# Designing a minibinder against a cupin domain

The target is a cupin type-2 domain-containing protein from Flavobacteriaceae.

Target sequence: MYQINDTIKNQAFNKLQVSKLNDGPAETLLISLEKDATFPEHTAPRDAQIIVLEGEINFHINSEVYPIKTHQDFKFPKDIPHWVKAMENSKFLIIR

Starting binder: RSLAESFLERARRAAEEGDEEEARRLFNELYDLAQDGGFKDYLSDEDRRIFREAFEVLIDYLTR

All structures and binding effects here, however believable, are computed rather than measured.

## The central loop and helix 2

Round 1 makes D36→Y in the binder's loop after helix 2, and predicted affinity is essentially unchanged. D36 only grazes target T38 and W83, and the tyrosine finds no lasting partner, so the ring seems to have little to offer here. The starting design remains the baseline.

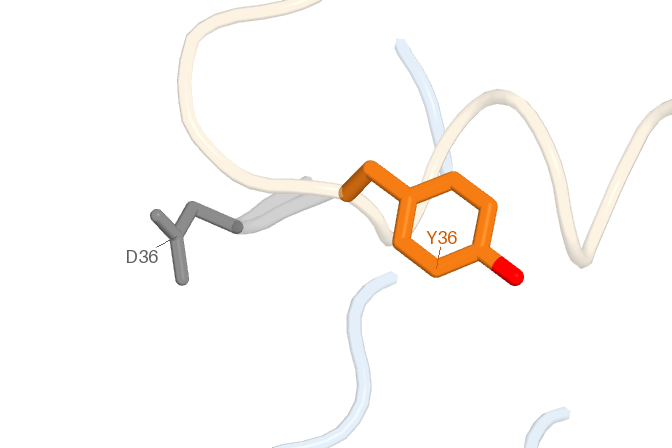
D36→Y, with the old side chain in gray overlaid on the new pose and the new one in orange; target residues, blue in other views, are too distant to appear. Only one of the repeated predictions is pictured each time, with dashes for its possible hydrogen bonds; the discussion ignores those that don't recur across predictions.

Round 2 combines D36→Y with R48→E in helix 3. Predicted affinity falls, and the pair is dropped. Binder R48 forms a salt bridge with target E41 in the baseline, whereas the variant cannot be placed reliably. Since D36→Y alone is neutral, repulsion between the two glutamates is a reasonable suspect.

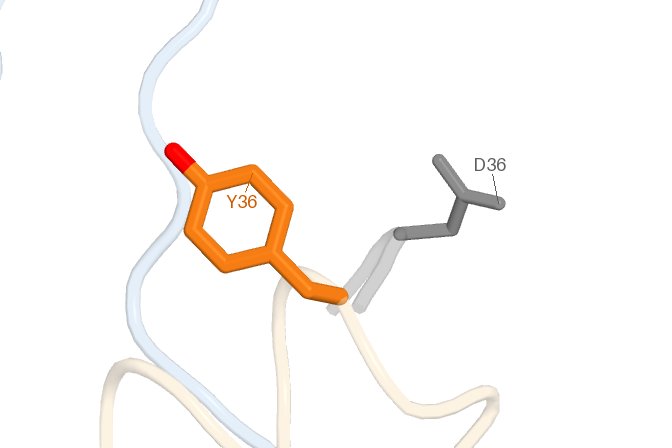
D36→Y with the variant superposed on the earlier pose, and no target residue near enough to show.

Round 3 tries Y31→F in helix 2, and predicted affinity rises sharply. The tyrosine lies against target K15, L16, T38 and P40 and hydrogen-bonds to the T38 backbone; phenylalanine settles against K15, L16 and A37. Binder Q35 now bonds to that backbone and binder I59 reaches target F39, while binder G37 loses its backbone bond to target E41. Removing the hydroxyl may let the ring seat better and leave the polar job to Q35. This becomes the baseline.

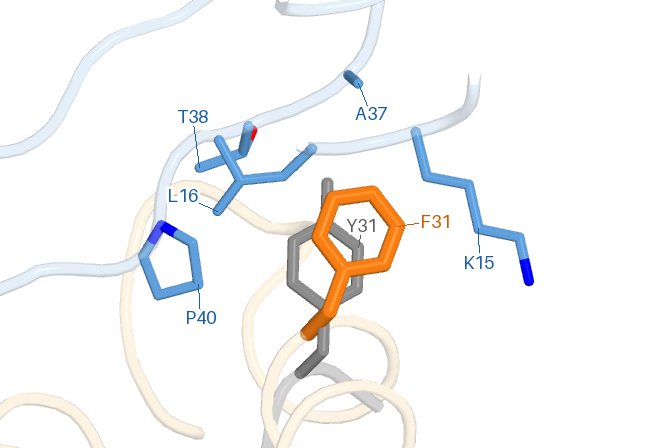
Y31→F beside target K15, L16, A37, T38 and P40.

## Around the target's T38–H42 stretch

Round 4 pairs A34→S in helix 2 with R52→L in helix 3. The modelled interface deteriorates badly, so neither is kept. Serine still touches target P40, but brings a hydroxyl to a nonpolar contact. Leucine stays against target E41, without arginine's salt bridge to it or contact with H42. Either mutation could be responsible.

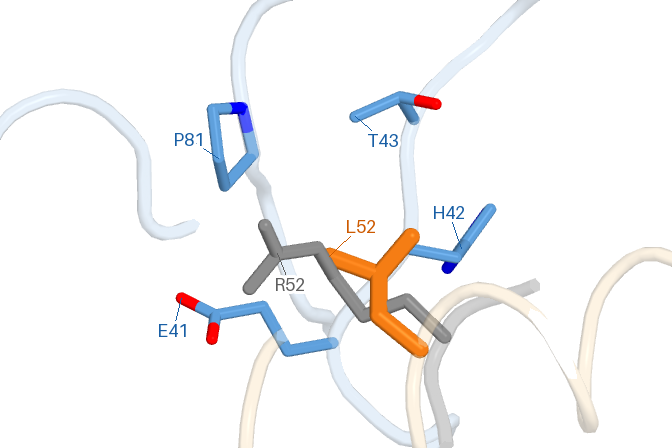
R52→L near target E41, H42, T43 and P81.

In round 5, R52→K and I59→Y, both in helix 3, are predicted to weaken binding. Lysine preserves the bridge to target E41 but not the packing, while tyrosine touches target V18 as well as F39. The binder shifts, and its T63 leaves target S19 and K20. The two effects cannot be separated here, and the baseline stands.

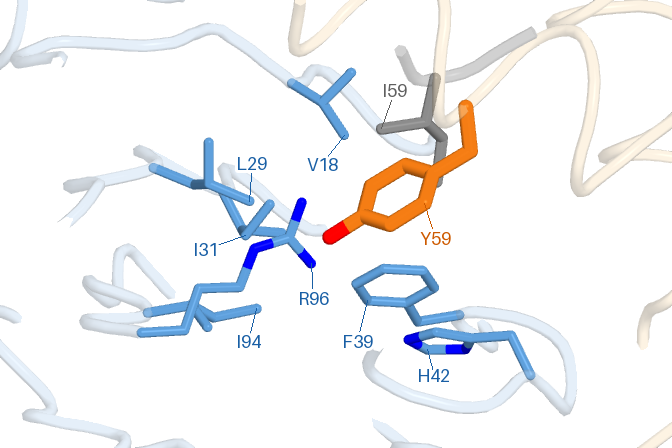
I59→Y among target residues including V18, L29, F39 and H42.

Round 6 shortens a binder loop residue with Q35→N, and predicted affinity holds about level. Asparagine still rests on target T38 and bonds to its backbone, so either amide seems adequate. Q35 stays.

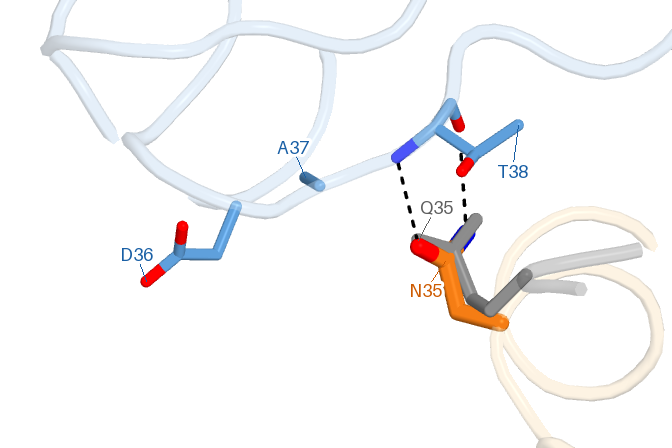
Q35→N alongside target D36, A37 and T38.

Round 7 introduces F27→Y in helix 2 and F55→K in helix 3. Predicted affinity decreases steeply, and both are discarded. In the baseline, F27 touches target L16, and F55 nestles among target L16, F39, P40 and H42. The variant has no trustworthy docked structure, but burying a charge in that largely nonpolar patch is a likely cost.

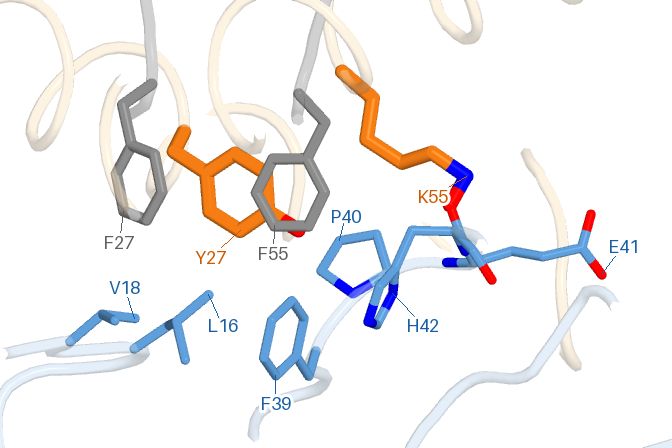
F55→K and F27→Y with target L16, V18, F39, P40, E41 and H42.

Round 8 enlarges a helix 2 ring with F31→W, which is expected to hurt considerably. Tryptophan keeps phenylalanine's partners and adds target L33, T38 and P40. Over on helix 3, however, I59 trades target F39 for V18, and T63 loses target K20. In this design the bulkier ring may unseat the neighbouring helix, and F31 stays.

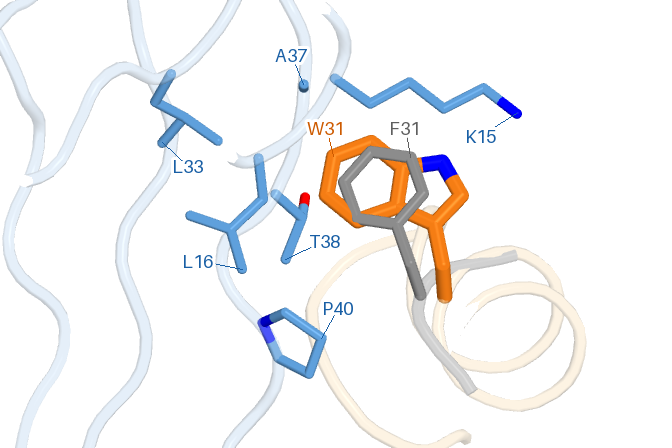
F31→W against target K15, L16, L33, A37, T38 and P40.

Round 9 brings F31→Y together with G37→S in the loop. Predicted affinity falls, leaving the baseline as it is. Tyrosine reclaims the target T38 backbone from binder Q35, and binder F27 comes off target L16. Serine makes no stable contact where glycine skims target T38 and W83. This echoes round 3, although losing a flexible glycine may also matter.

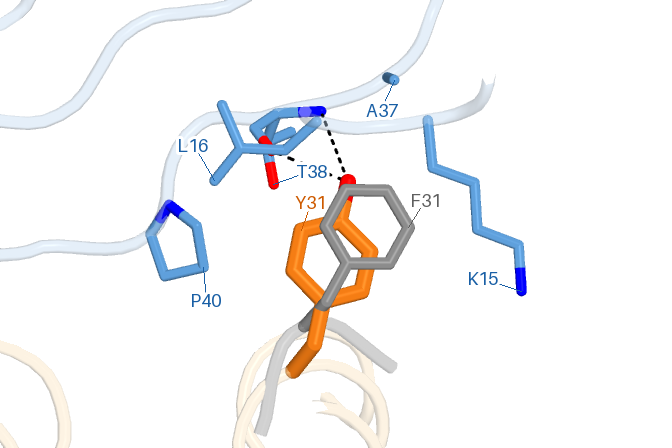
F31→Y with target K15, L16, A37, T38 and P40.

## Helix 3 and the supporting helices

Round 10 tests R52→K alone, and it is predicted to weaken binding greatly. Lysine still touches target E41, but here the salt bridge and the contact with target H42 are gone. A positive charge alone apparently cannot stand in for arginine in this design, perhaps because shape matters too. The mutation is set aside.

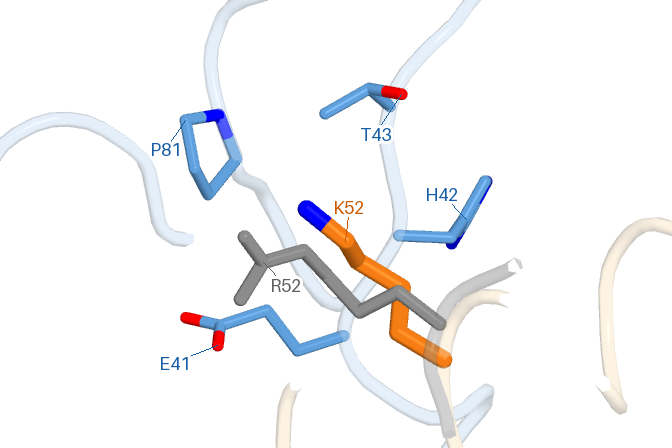
R52→K facing target E41, H42, T43 and P81.

Round 11 makes E56→T and I59→F in helix 3, and the modelled interface improves markedly. Threonine keeps the hydrogen bond to the target T43 backbone but gives up the one to its side chain. Where isoleucine meets only target F39, phenylalanine spans V18, L29 and F39. Binder D32 also gains a bridge to target K15, and binder T63 a backbone bond to target K20. Better filling of the hydrophobic patch is an attractive explanation, though neither mutation is tested alone. Both enter the baseline.

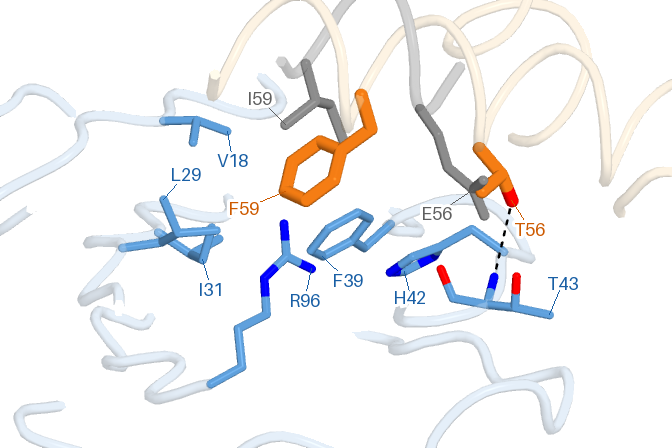
I59→F and E56→T with target residues including V18, L29, F39 and T43.

In round 12, F27→Y and R48→H leave predicted affinity much the same and are not adopted. Tyrosine only brushes target L16 and V18, where phenylalanine rests against L16. Position 48 has no persistent partner with either side chain, so its original bridge appears dispensable by now. The tolerance of Y27 also points toward F55→K as the trouble in round 7.

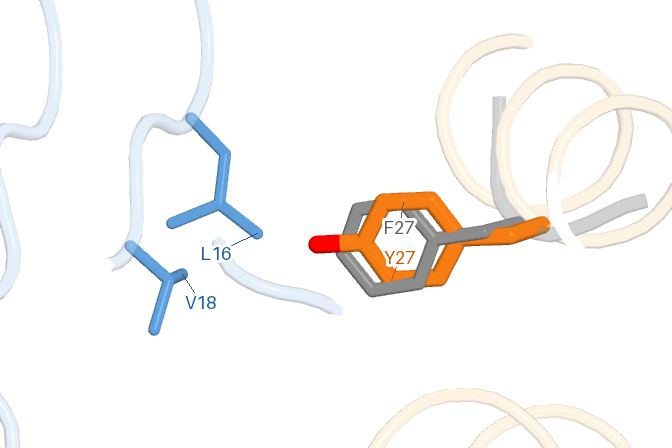
F27→Y next to target L16 and V18.

Round 13 couples F7→L in helix 1 with R52→A, and predicted affinity increases. Position 7 has no regular contact with the target before or after. Alanine still touches target E41, but forfeits the salt bridge and the contacts with H42 and P81. These changes do not explain the gain, which could come from either site, though they suggest this design can do without the bridge. Both mutations are carried forward.

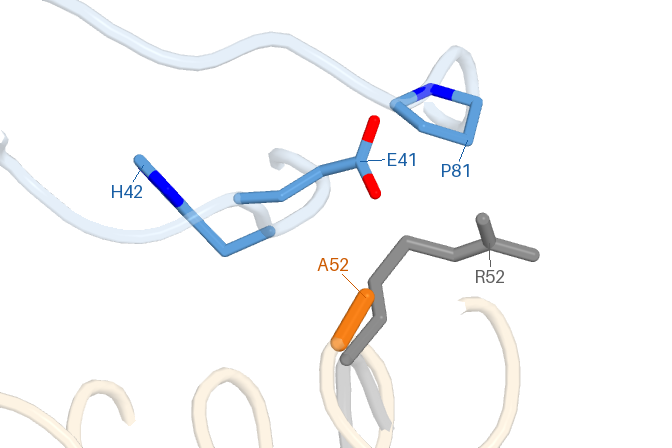
R52→A opposite target E41, H42 and P81.

## The target's L16, V18 and T38 surface

Round 14 applies F31→W and F59→E. The pair is expected to hurt severely and is rejected. Tryptophan adds target L33, A37 and T38 to its neighbours, but glutamate abandons target L29 and F39 and scarcely reaches V18. A carboxylate is probably a poor match for that greasy surface.

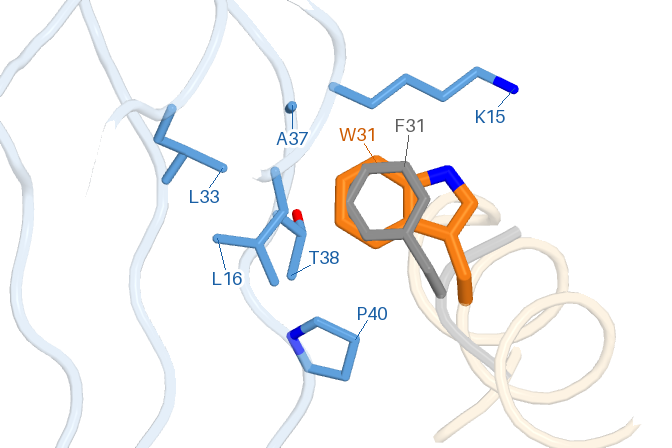
F31→W in the double mutant, with target K15, L16, L33, A37, T38 and P40.

Round 15 takes F31→W by itself, with no appreciable change in predicted affinity. The ring spreads as in round 14, while binder F27 loses target L16 and binder D32 loses target K15. This implicates F59→E in the previous result. Tryptophan is tolerated better than in round 8, possibly because the revised helix 3 is more firmly seated, but the baseline keeps F31.

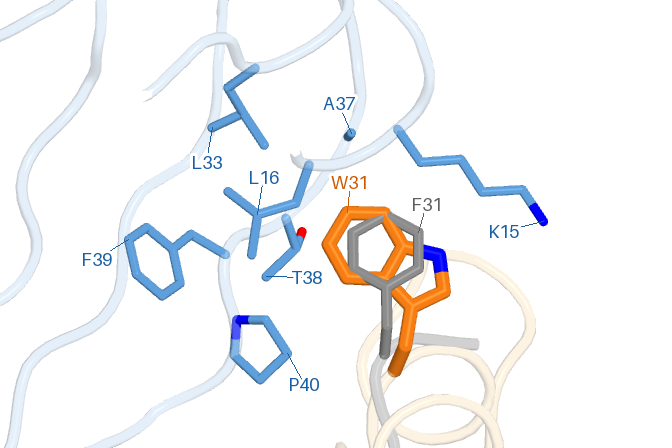
F31→W amid target K15, L16, L33 and A37 through P40.

Round 16 returns to Q35→N, and the modelled interface is about as good as before. Both amides touch target T38 and bond to its backbone. Binder D36 loses a salt bridge to target K85 at no evident cost, and Q35 is retained.

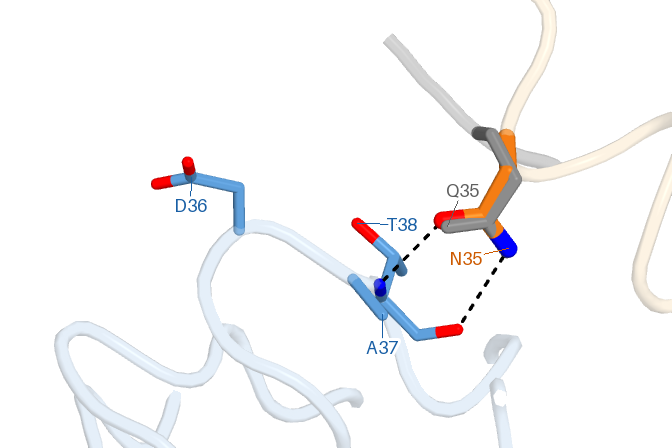
Q35→N by target D36, A37 and T38.

## Helix 1 and the interface rim

Round 17 places A11→S in helix 1. Predicted affinity hardly moves, consistent with neither residue engaging the target, and the baseline is unchanged.

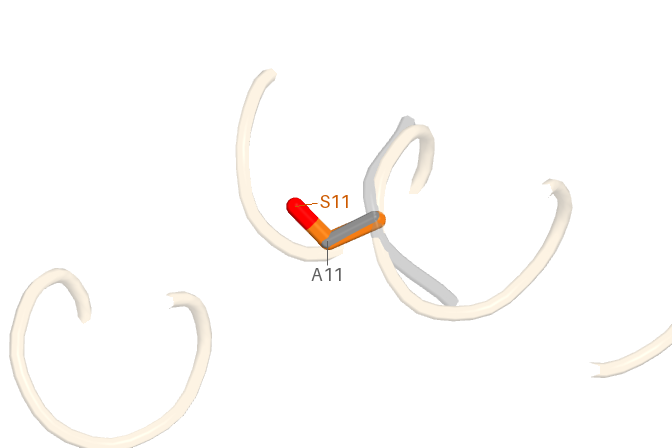
A11→S, with no target residue close enough to draw.

Round 18 joins A4→P in helix 1 to K40→M in the loop, with little expected effect on binding. Position 4 has no settled target contact either way, and position 40 swaps a glancing touch on target T38 for one on E41. Binder F51 and T63 gain packing while D32 and D36 lose their bridges. Neither mutation is kept.

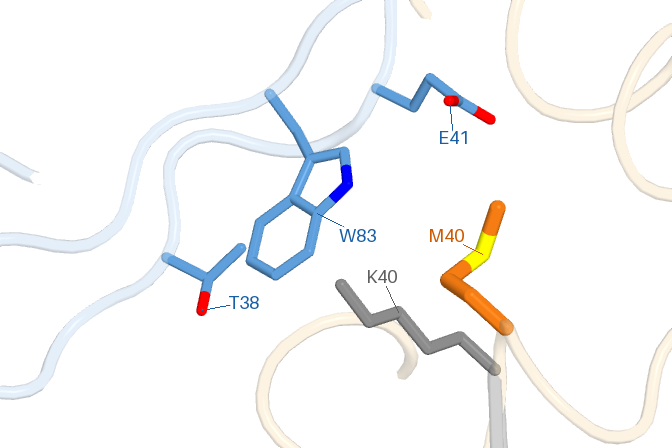
K40→M near target T38, E41 and W83.

Round 19 removes a helix 1 charge with E16→A, and predicted affinity stays roughly where it is. Neither side chain holds on to the target, and the mutation is not taken up.

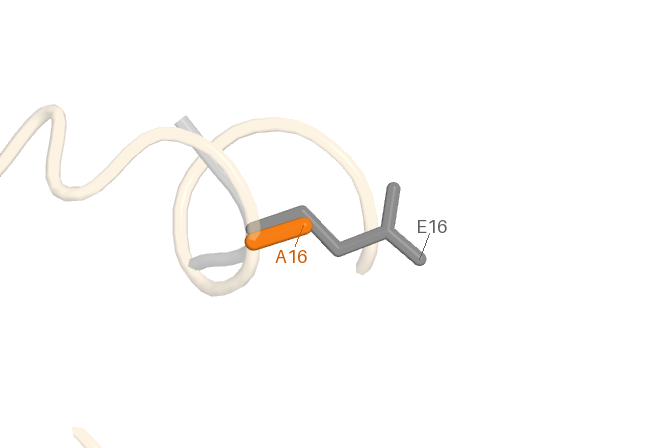
E16→A, with no target residue in drawing range.

## The assembled interface

The best design is the one from round 13, carrying F7→L, Y31→F, R52→A, E56→T and I59→F. Its interface is modelled with confidence, and its predicted affinity is far above that of the start.

Final binder: RSLAESLLERARRAAEEGDEEEARRLFNELFDLAQDGGFKDYLSDEDRRIFAEAFTVLFDYLTR

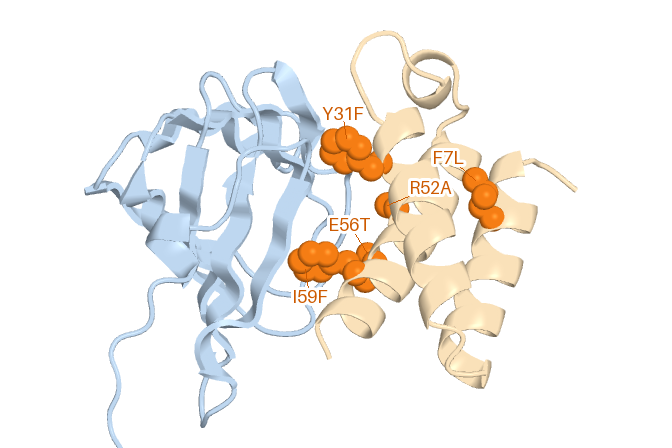
The whole final complex, with the target pale blue, the binder pale orange and side chains that differ from the start as orange spheres.

The predictions favor a binder that lays phenylalanines across the target's nonpolar surface: F31 on K15, L16 and P40, F55 on F39, P40 and H42, and F59 on V18, L29 and F39, with F27 helping to cover L16. Position 31 offers the cleanest evidence, since tyrosine does much worse there and tryptophan at best breaks even.

Around those rings, the favored design has polar groups that meet the target's backbone: an amide at binder position 35 for T38, and threonine at 56 for T43. Binder T63 and R64 make backbone hydrogen bonds to target K20. Binder D32, D36 and D60 pair with target K15, K85 and R96 respectively, though the first two bridges come and go with little predicted consequence. Alanine at 34 sits on target P40. Position 52 seems to depend on context: arginine is strongly preferred to lysine early on, yet alanine serves in the final design.

The predictions argue against charges at binder positions 55 and 59 and an acid at 48 near target E41, each inferred from paired mutations. They also give little reason to add bulk merely to touch more of the target.